# Fitting a two-helix minibinder to a sigma-70 region 4 domain protein from Helcococcus

The chemical problem at this site is that greasy and charged side chains are interleaved along the target's helices. A binder has to cover isoleucine, valine and aromatic rings while accommodating the acids, lysines and amides beside them. The target was an RNA polymerase sigma-70 region 4 domain-containing protein from Helcococcus, possibly just one domain of it, and the binder had 72 residues.

Target sequence: MTFDEVKQWLNRAYKIDELIQLDKKKIQEWNELATSIGSFSNSEKVQSSINTETTFVNKLFKKDEAIEKYNQRIIERYNIKEEIDEVINSIDDNEIVIVLSYRYLEFLSFRKIATLIYSNKSTVQRLHEKGIREVEKILGQRGTLTCDNIVL

Starting binder: GKERKKELKKLFKKAAKLYKKREKKFKKAEKKKENGGSPRDEYNYEIEKENFKESKKTFKKFKKKFIKALKQ

A model of the two together, with the target as the first chain:
């Protein structure tokens, strides 16, 4: 398994928090729409209430289907993030864990990482390289890396 | 009348189906949260809790409407 293939596997978390937030926003939009629908359908003054009540229930089912779709995507994205976090944190060297966590869970630059750990860019690059090799060993032992697992 | 009773029965049955679905999913999410409480499990619990609360409210609303229609 190449150095670049391991990096690609770790990079699956790139923008994943942003994608989760976008799907959460879609769920919020559906919930706000349903609240508006519920307010109108609960009006006691609607004499053609059976058509309004049918519309309310049908829209509630449509909302339920949409939210389930977005929730499934969010759960899958949490699964990816948790997998990467677990692999990084299984490494026995705490400095490597810190560097890989900043790099692949927060996506900070090597320069920023060096500042945060009171070091220099060369040291961060060396720790990063060692970290990629440690991740390769872990993934090889688990049989995790295939072409299907790398392509998300 | 008869048409109103018939349509309210259909709406009550649909609301009951949704409530039963959401109850099952909420109970599963609750168990997973209690067993580990990962961020994924906590997120899913909150979503299923809100969905279950809404389905329960809708079920009670249409049950009441249908029972009232039966007493005409």
């Amino acid at each position: 398994m190449t150095f670049d293939e391991v990096k690609q596997w770790l990079n699956r978390a790139y923008k994943i928090d942003e994608l989760i937030q976008l799907d959460k926003k879609k769920i919020q939009e559906w919930n706000e729409l349903a609240t508006s629908i519920g307010s109108f359908s609960n009006s006691e003054k609607v004499q053609s209430s059976i058509n309004t009540e049918t519309t309310f229930v049908n829209k509630l089912f449509k909302k339920d289907e949409a939210i389930e779709k977005y929730n499934q995507r969010i759960i899958e994205r949490y699964n990816i993030k948790e997998e990467i976090d677990e692999v990084i944190n299984s490494i026995d060297d705490n400095e490597i864990v810190i560097v890989l966590s900043y790099r692949y869970l927060e996506f900070l630059s090597f320069r920023k990482i060096a500042t945060l750990i009171y070091s220099n860019k060369s040291t961060v690059q060396r720790l990063h390289e060692k970290g990629i090799r440690e991740v390769e060993k872990i993934l090889g032992q688990r049989g995790t890396l295939t072409c299907d697992n790398i392509v998300l | 009348g008869k048409e109103r009773k018939k349509e309210l029965k259909k709406l009550f049955k649909k609301a009951a189906k949704l409530y039963k679905k959401r109850e099952k999913k909420f109970k599963k999410a609750e168990k997973k949260k209690e067993n580990g409480g990962s961020p994924r499990d906590e997120y899913n619990y909150e979503i299923e809790k809100e969905n279950f609360k809404e389905s329960k409210k809708t079920f009670k609303k249409f049950k009441k409407k249908f029972i009232k229609a039966l007493k005409q």

All structures and outcomes here were computed rather than measured, so any binding effect could be mistaken. Each variant was built on, and compared with, the best design up to that point, which I call the baseline.

## 1. L18I

After L18I, the binder showed a large predicted loss in affinity relative to the baseline. L18, in the binder's first helix, had rested against the target's F61 and D64, and with isoleucine no reliable bound arrangement emerged. Isoleucine branches closer to the backbone, which may have fitted poorly in this particular design, but the contacts did not establish a cause.

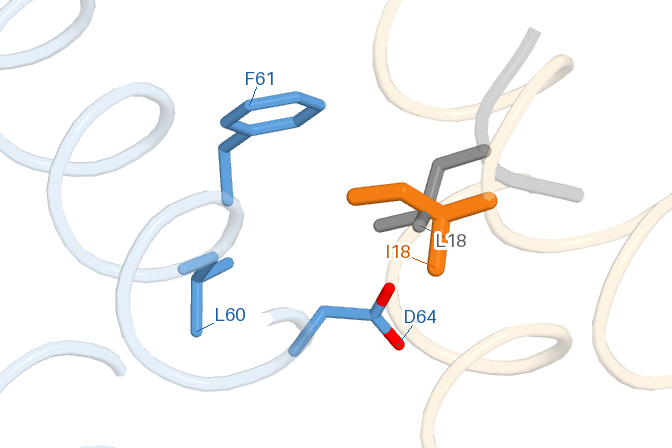
L18I beside target L60, F61 and D64, with the old side chain gray, the new one orange and target residues blue. Only one of the repeated predictions is pictured each time, with dashes for its possible hydrogen bonds; the text goes by what most predictions agree on, which may be fewer bonds.

## 2. L11M and Y43L

Together, L11M and Y43L greatly weakened modelled binding. In the first helix, L11 had covered target E53, T54 and V57. In the second, Y43 had lain against target K24, N71, I74 and Y78 and hydrogen-bonded to N71. The variant could not be placed with confidence. Leucine lacks tyrosine's flat ring and hydroxyl, and methionine is more flexible than leucine, so either change could have been responsible.

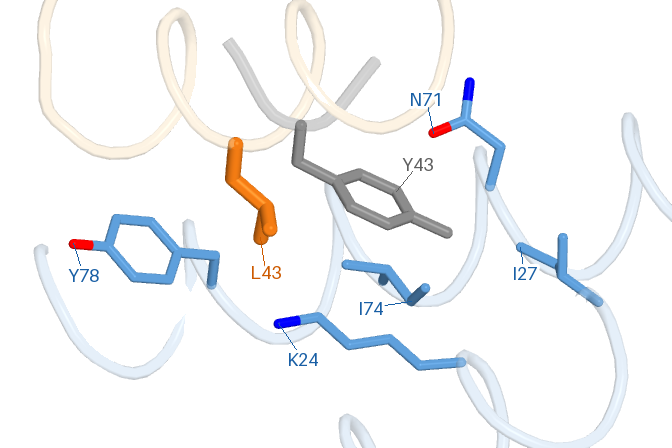
Y43L with target K24, I27, N71, I74 and Y78.

## 3. F62D

With F62D in place, the binder was predicted to fall far short of the baseline. The ring of F62, in the second helix, had sat against target E53, F56 and V57, and the variant had no dependable binding mode. Aspartate probably failed to cover that hydrophobic patch while also bringing a negative charge near E53.

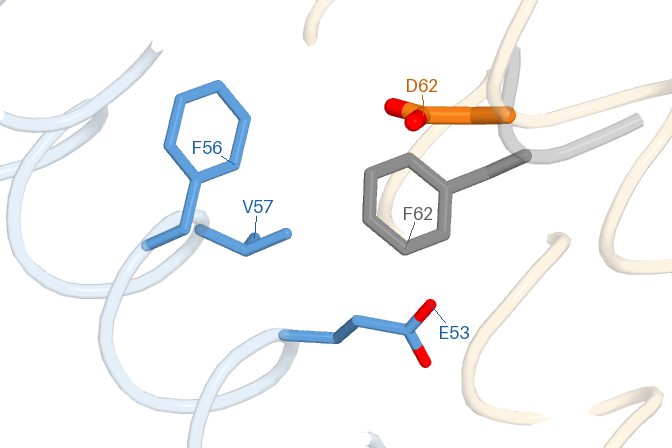
F62D overlaid on the earlier design's pose, with target E53, F56 and V57.

## 4. E48A

The E48A change seemed to hurt predicted binding. This second-helix glutamate had only grazed target N71, yet the alanine variant lacked a convincing placement. So slight a contact did not explain the loss.

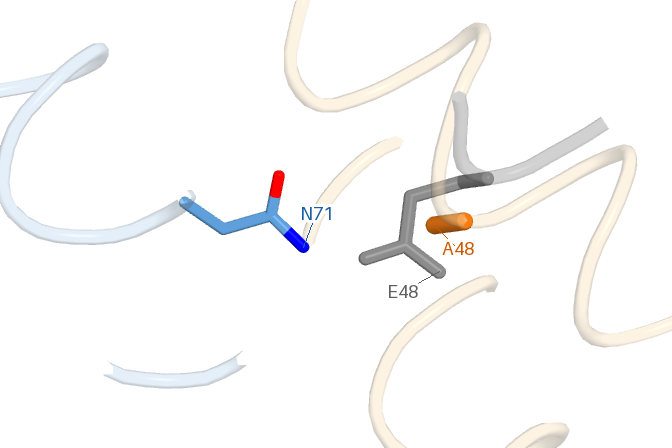
E48A near target N71.

## 5. L18K and S38E

The affinity of the L18K and S38E variant was estimated to be far below the baseline's. L18 had touched target F61 and D64, while S38, in the binder's loop, had only brushed E82. No trustworthy complex resulted. Lysine might pair with D64 but is a poorer partner for F61, and the new glutamate might repel E82. The two effects could not be separated.

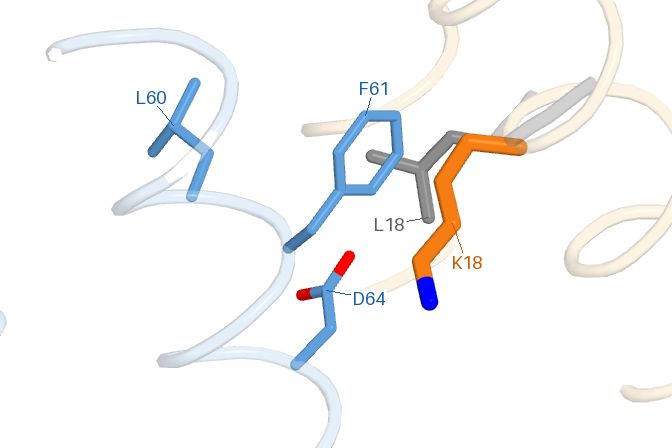
L18K with target L60, F61 and D64.

## 6. K61E

Set against the baseline, the K61E variant was much inferior in computed binding. K61, in the second helix, had made only marginal contact with target S41 and N42, and the variant's position on the target was uncertain. Charge reversal may have mattered on a target with many acidic residues, though the local contacts offered little explanation.

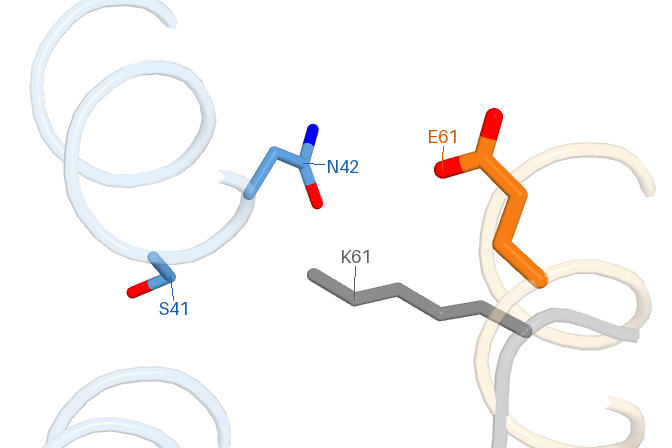
K61E overlaid on the earlier design's pose, near target S41 and N42.

## 7. P39E

After P39E, the binder showed a predicted gain in affinity. Proline, at the start of the second helix, had hardly reached target Y78. Glutamate lay against that ring and formed a salt bridge with target K81, which plausibly accounted for the gain. Elsewhere, binder S38 acquired a hydrogen bond to target E82, while binder Y43 lost both its packing and its hydrogen bond with N71. P39E was carried into the new baseline.

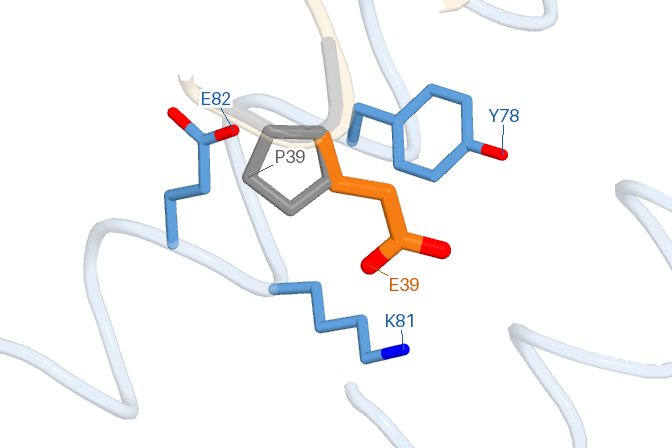
P39E with target Y78, K81 and E82.

## 8. N44L

N44L strengthened modelled binding. The second-helix asparagine had hydrogen-bonded to target N71 and touched I75. Leucine kept only the I75 contact, but binder Y43 regained its packing and hydrogen bond with N71. Binder R4 lost a salt bridge to target E53. My inference is that a nonpolar neighbor suited I75, while Y43 satisfied N71 in the asparagine's stead. N44L was kept.

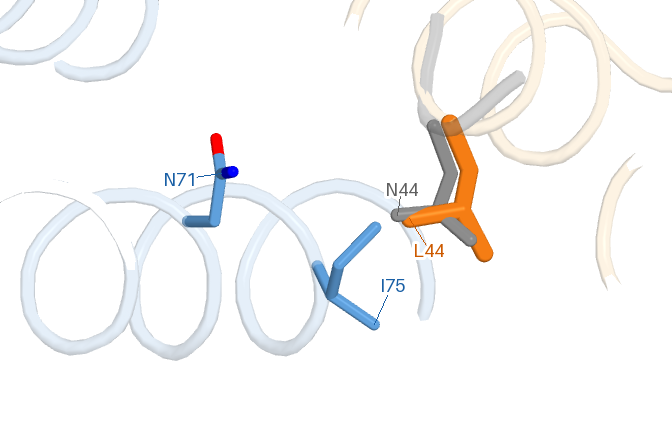
N44L with target N71 and I75.

## 9. R40K and I47F

With R40K and I47F in place, the binder was predicted to outbind the baseline. Both lie in the second helix. K40 reproduced the arginine's contacts, lying along target I75, Y78 and E82, with a hydrogen bond to N79 and a salt bridge to E82. I47 had reached only target N71, whereas F47 also covered I27 and I67. That added hydrophobic coverage was the likelier source of the gain, although neither change was tested alone. Both joined the baseline.

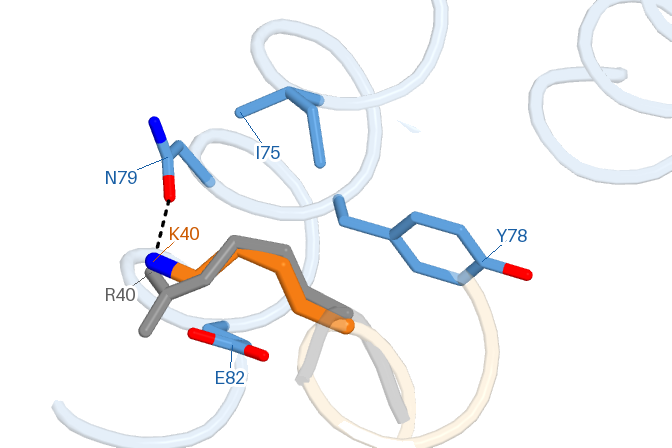
R40K with target I75, Y78, N79 and E82.

## 10. R4K and Y43S

The R4K and Y43S pair seemed to hurt predicted binding badly. Near the start of the first helix, R4 had skimmed target S48 and I50, and lysine still skimmed I50. Y43 had been nested among target K24, N71, I74, I75 and Y78, whereas serine scarcely reached I74 and Y78 and lost the N71 hydrogen bond. Removing the ring was probably the main cost, though R4K could have contributed.

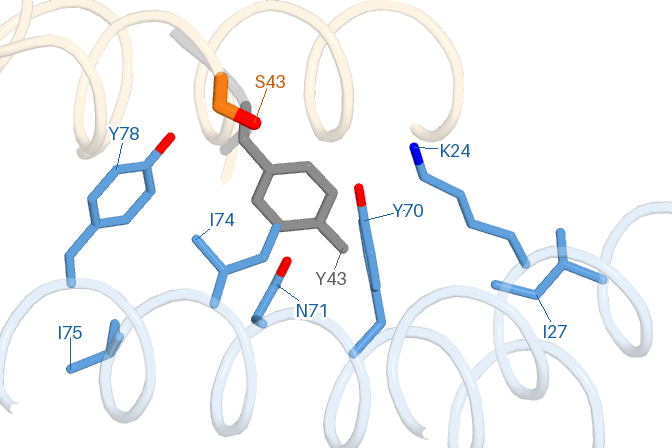
Y43S among target K24, I27, Y70, N71, I74, I75 and Y78.

## 11. R22D

The R22D variant's affinity was estimated to be much lower than the baseline's. R22, in the first helix, had formed salt bridges with target D64 and E68. Aspartate instead put a like charge beside D64, and the binder shifted. Its L8, L18 and K21 picked up packing against target E53, L60 and D64 respectively, but E39 lost its bridge to K81 and K40 lost its bonds to N79 and E82. Local repulsion thus appeared to unsettle distant contacts too.

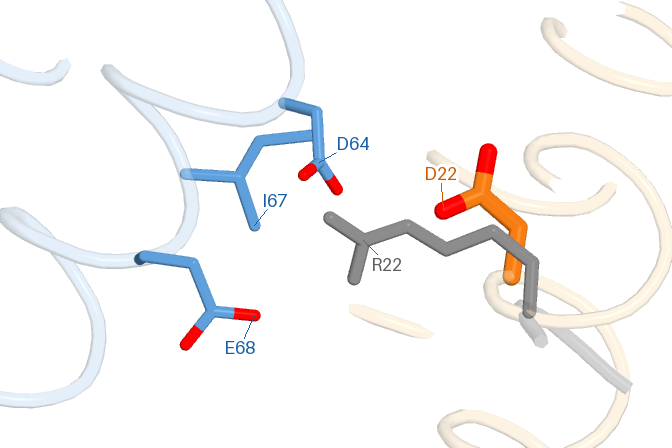
R22D facing target D64, I67 and E68.

## 12. R22D and L44A

Compared with the baseline, the R22D and L44A variant proved far inferior in modelled binding. The changes removed the arginine that bridged target D64 and E68 and the leucine that touched I75, and no credible complex remained. R22D had already caused a large predicted loss alone, so this said little about L44A.

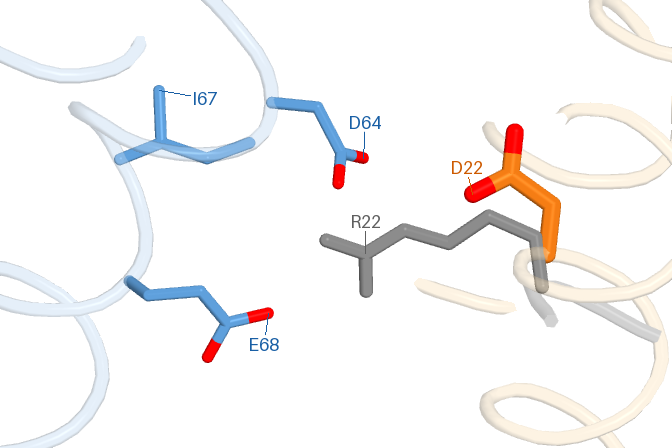
R22D overlaid on the earlier design's pose, with target D64, I67 and E68.

## 13. E54D

After E54D, predicted affinity was on a par with the baseline. E54, in the second helix, had formed a salt bridge with target K63, while the shorter aspartate only just reached K63 and N31. Binder L18 gained contact with target L60, and binder K40 and Y43 lost contact with I75. The bridge apparently contributed little, as is common for exposed ion pairs. The baseline stayed as it was.

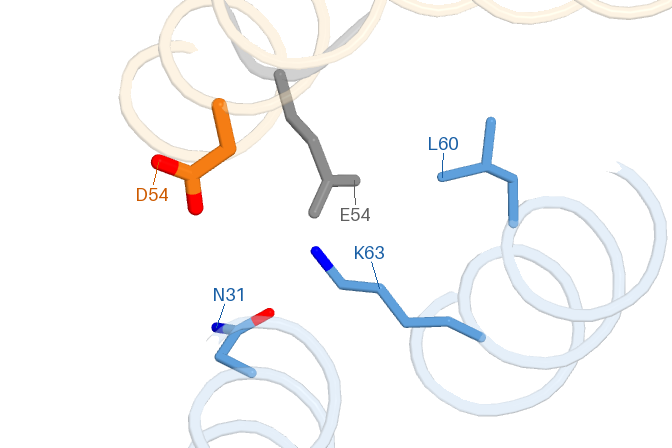
E54D with target N31, L60 and K63.

## 14. R4M and L44A

R4M with L44A left modelled binding about unchanged. Methionine settled against target I50, which arginine had only skimmed, while A44 lost the I75 contact and found no steady replacement. Binder L18 also reached target L60. Either a gain offset a loss or both changes mattered little, so leucine at 44 was not indispensable in this combination. Neither change was kept.

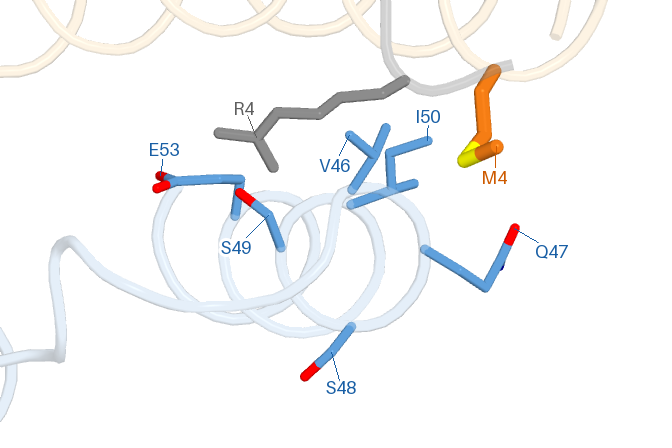
R4M near target V46, Q47, S48, S49, I50 and E53.

## 15. R4F and L18I

With R4F and L18I in place, the binder was predicted to roughly match the baseline. F4 made fuller contact with target I50 than arginine had. I18 lay against target L60 and F61, where leucine had touched F61 and D64. Since L18I alone had fared so poorly in the starting design, its effect evidently depended on context. The stronger predicted baseline, F4, or both may have supported it. The pair was not adopted.

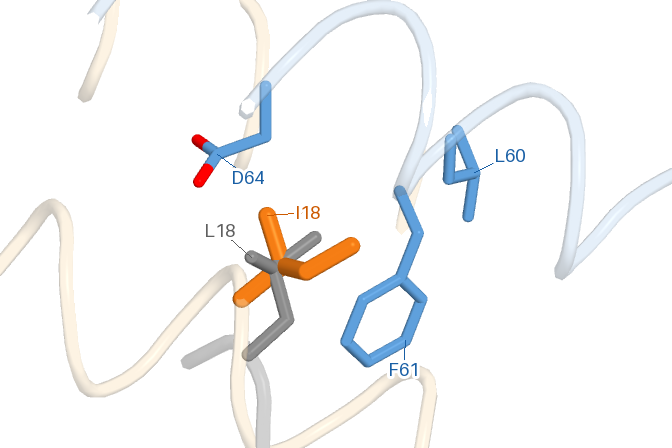
L18I with target L60, F61 and D64.

## 16. K65L

The K65L change seemed to do little to predicted binding. K65, late in the second helix, had hydrogen-bonded to target Q47 and both lain against and salt-bridged E53. Leucine retained only the packing on E53, suggesting that the polar bonds offered little net benefit over being in water. Lysine stayed.

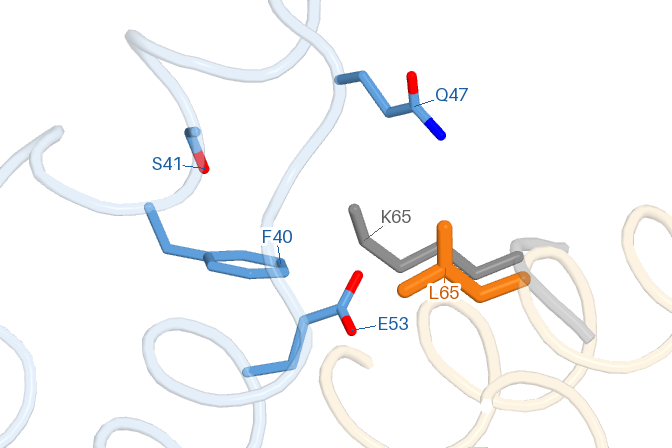
K65L with target F40, S41, Q47 and E53.

## What this target wants from a binder

The best design was variant 9, carrying P39E, R40K, N44L and I47F. It had a confidently modelled interface and was predicted to bind far better than the start.

Final binder: GKERKKELKKLFKKAAKLYKKREKKFKKAEKKKENGGSEKDEYLYEFEKENFKESKKTFKKFKKKFIKALKQ

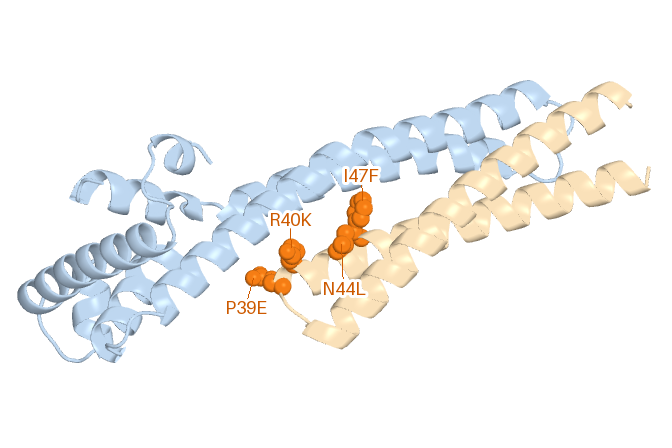
The final complex, with the target pale blue, the binder pale orange and side chains that differ from the start as orange spheres.

The predictions favored broad, mostly aromatic coverage from the binder's second helix: F62 against target F56 and V57, Y43 among K24, N71, I74, I75 and Y78, and F47 across I27 and I67. The case for F62 was the most direct, since the other two positions changed only in pairs. Leucine beat asparagine at 44, beside target I75. In the first helix, L11 covered target V57 and L18 met F61, with isoleucine at 18 tolerated only in a later combination.

Among charges, the predictions favored a positive residue at binder position 22 facing target D64 and E68, and glutamate at 39 facing K81. Either lysine or arginine at 40 engaged target N79 and E82. Binder positions 54 and 65, and apparently 4, allowed some substitution.

The changes they disfavored were acids at binder positions 22, 61 and 62, and probably loss of the ring at 43. They also favored keeping E48 over alanine, even though it ended up near the like charge of target E68, so a sparse set of contacts was no guarantee that a position was free to change.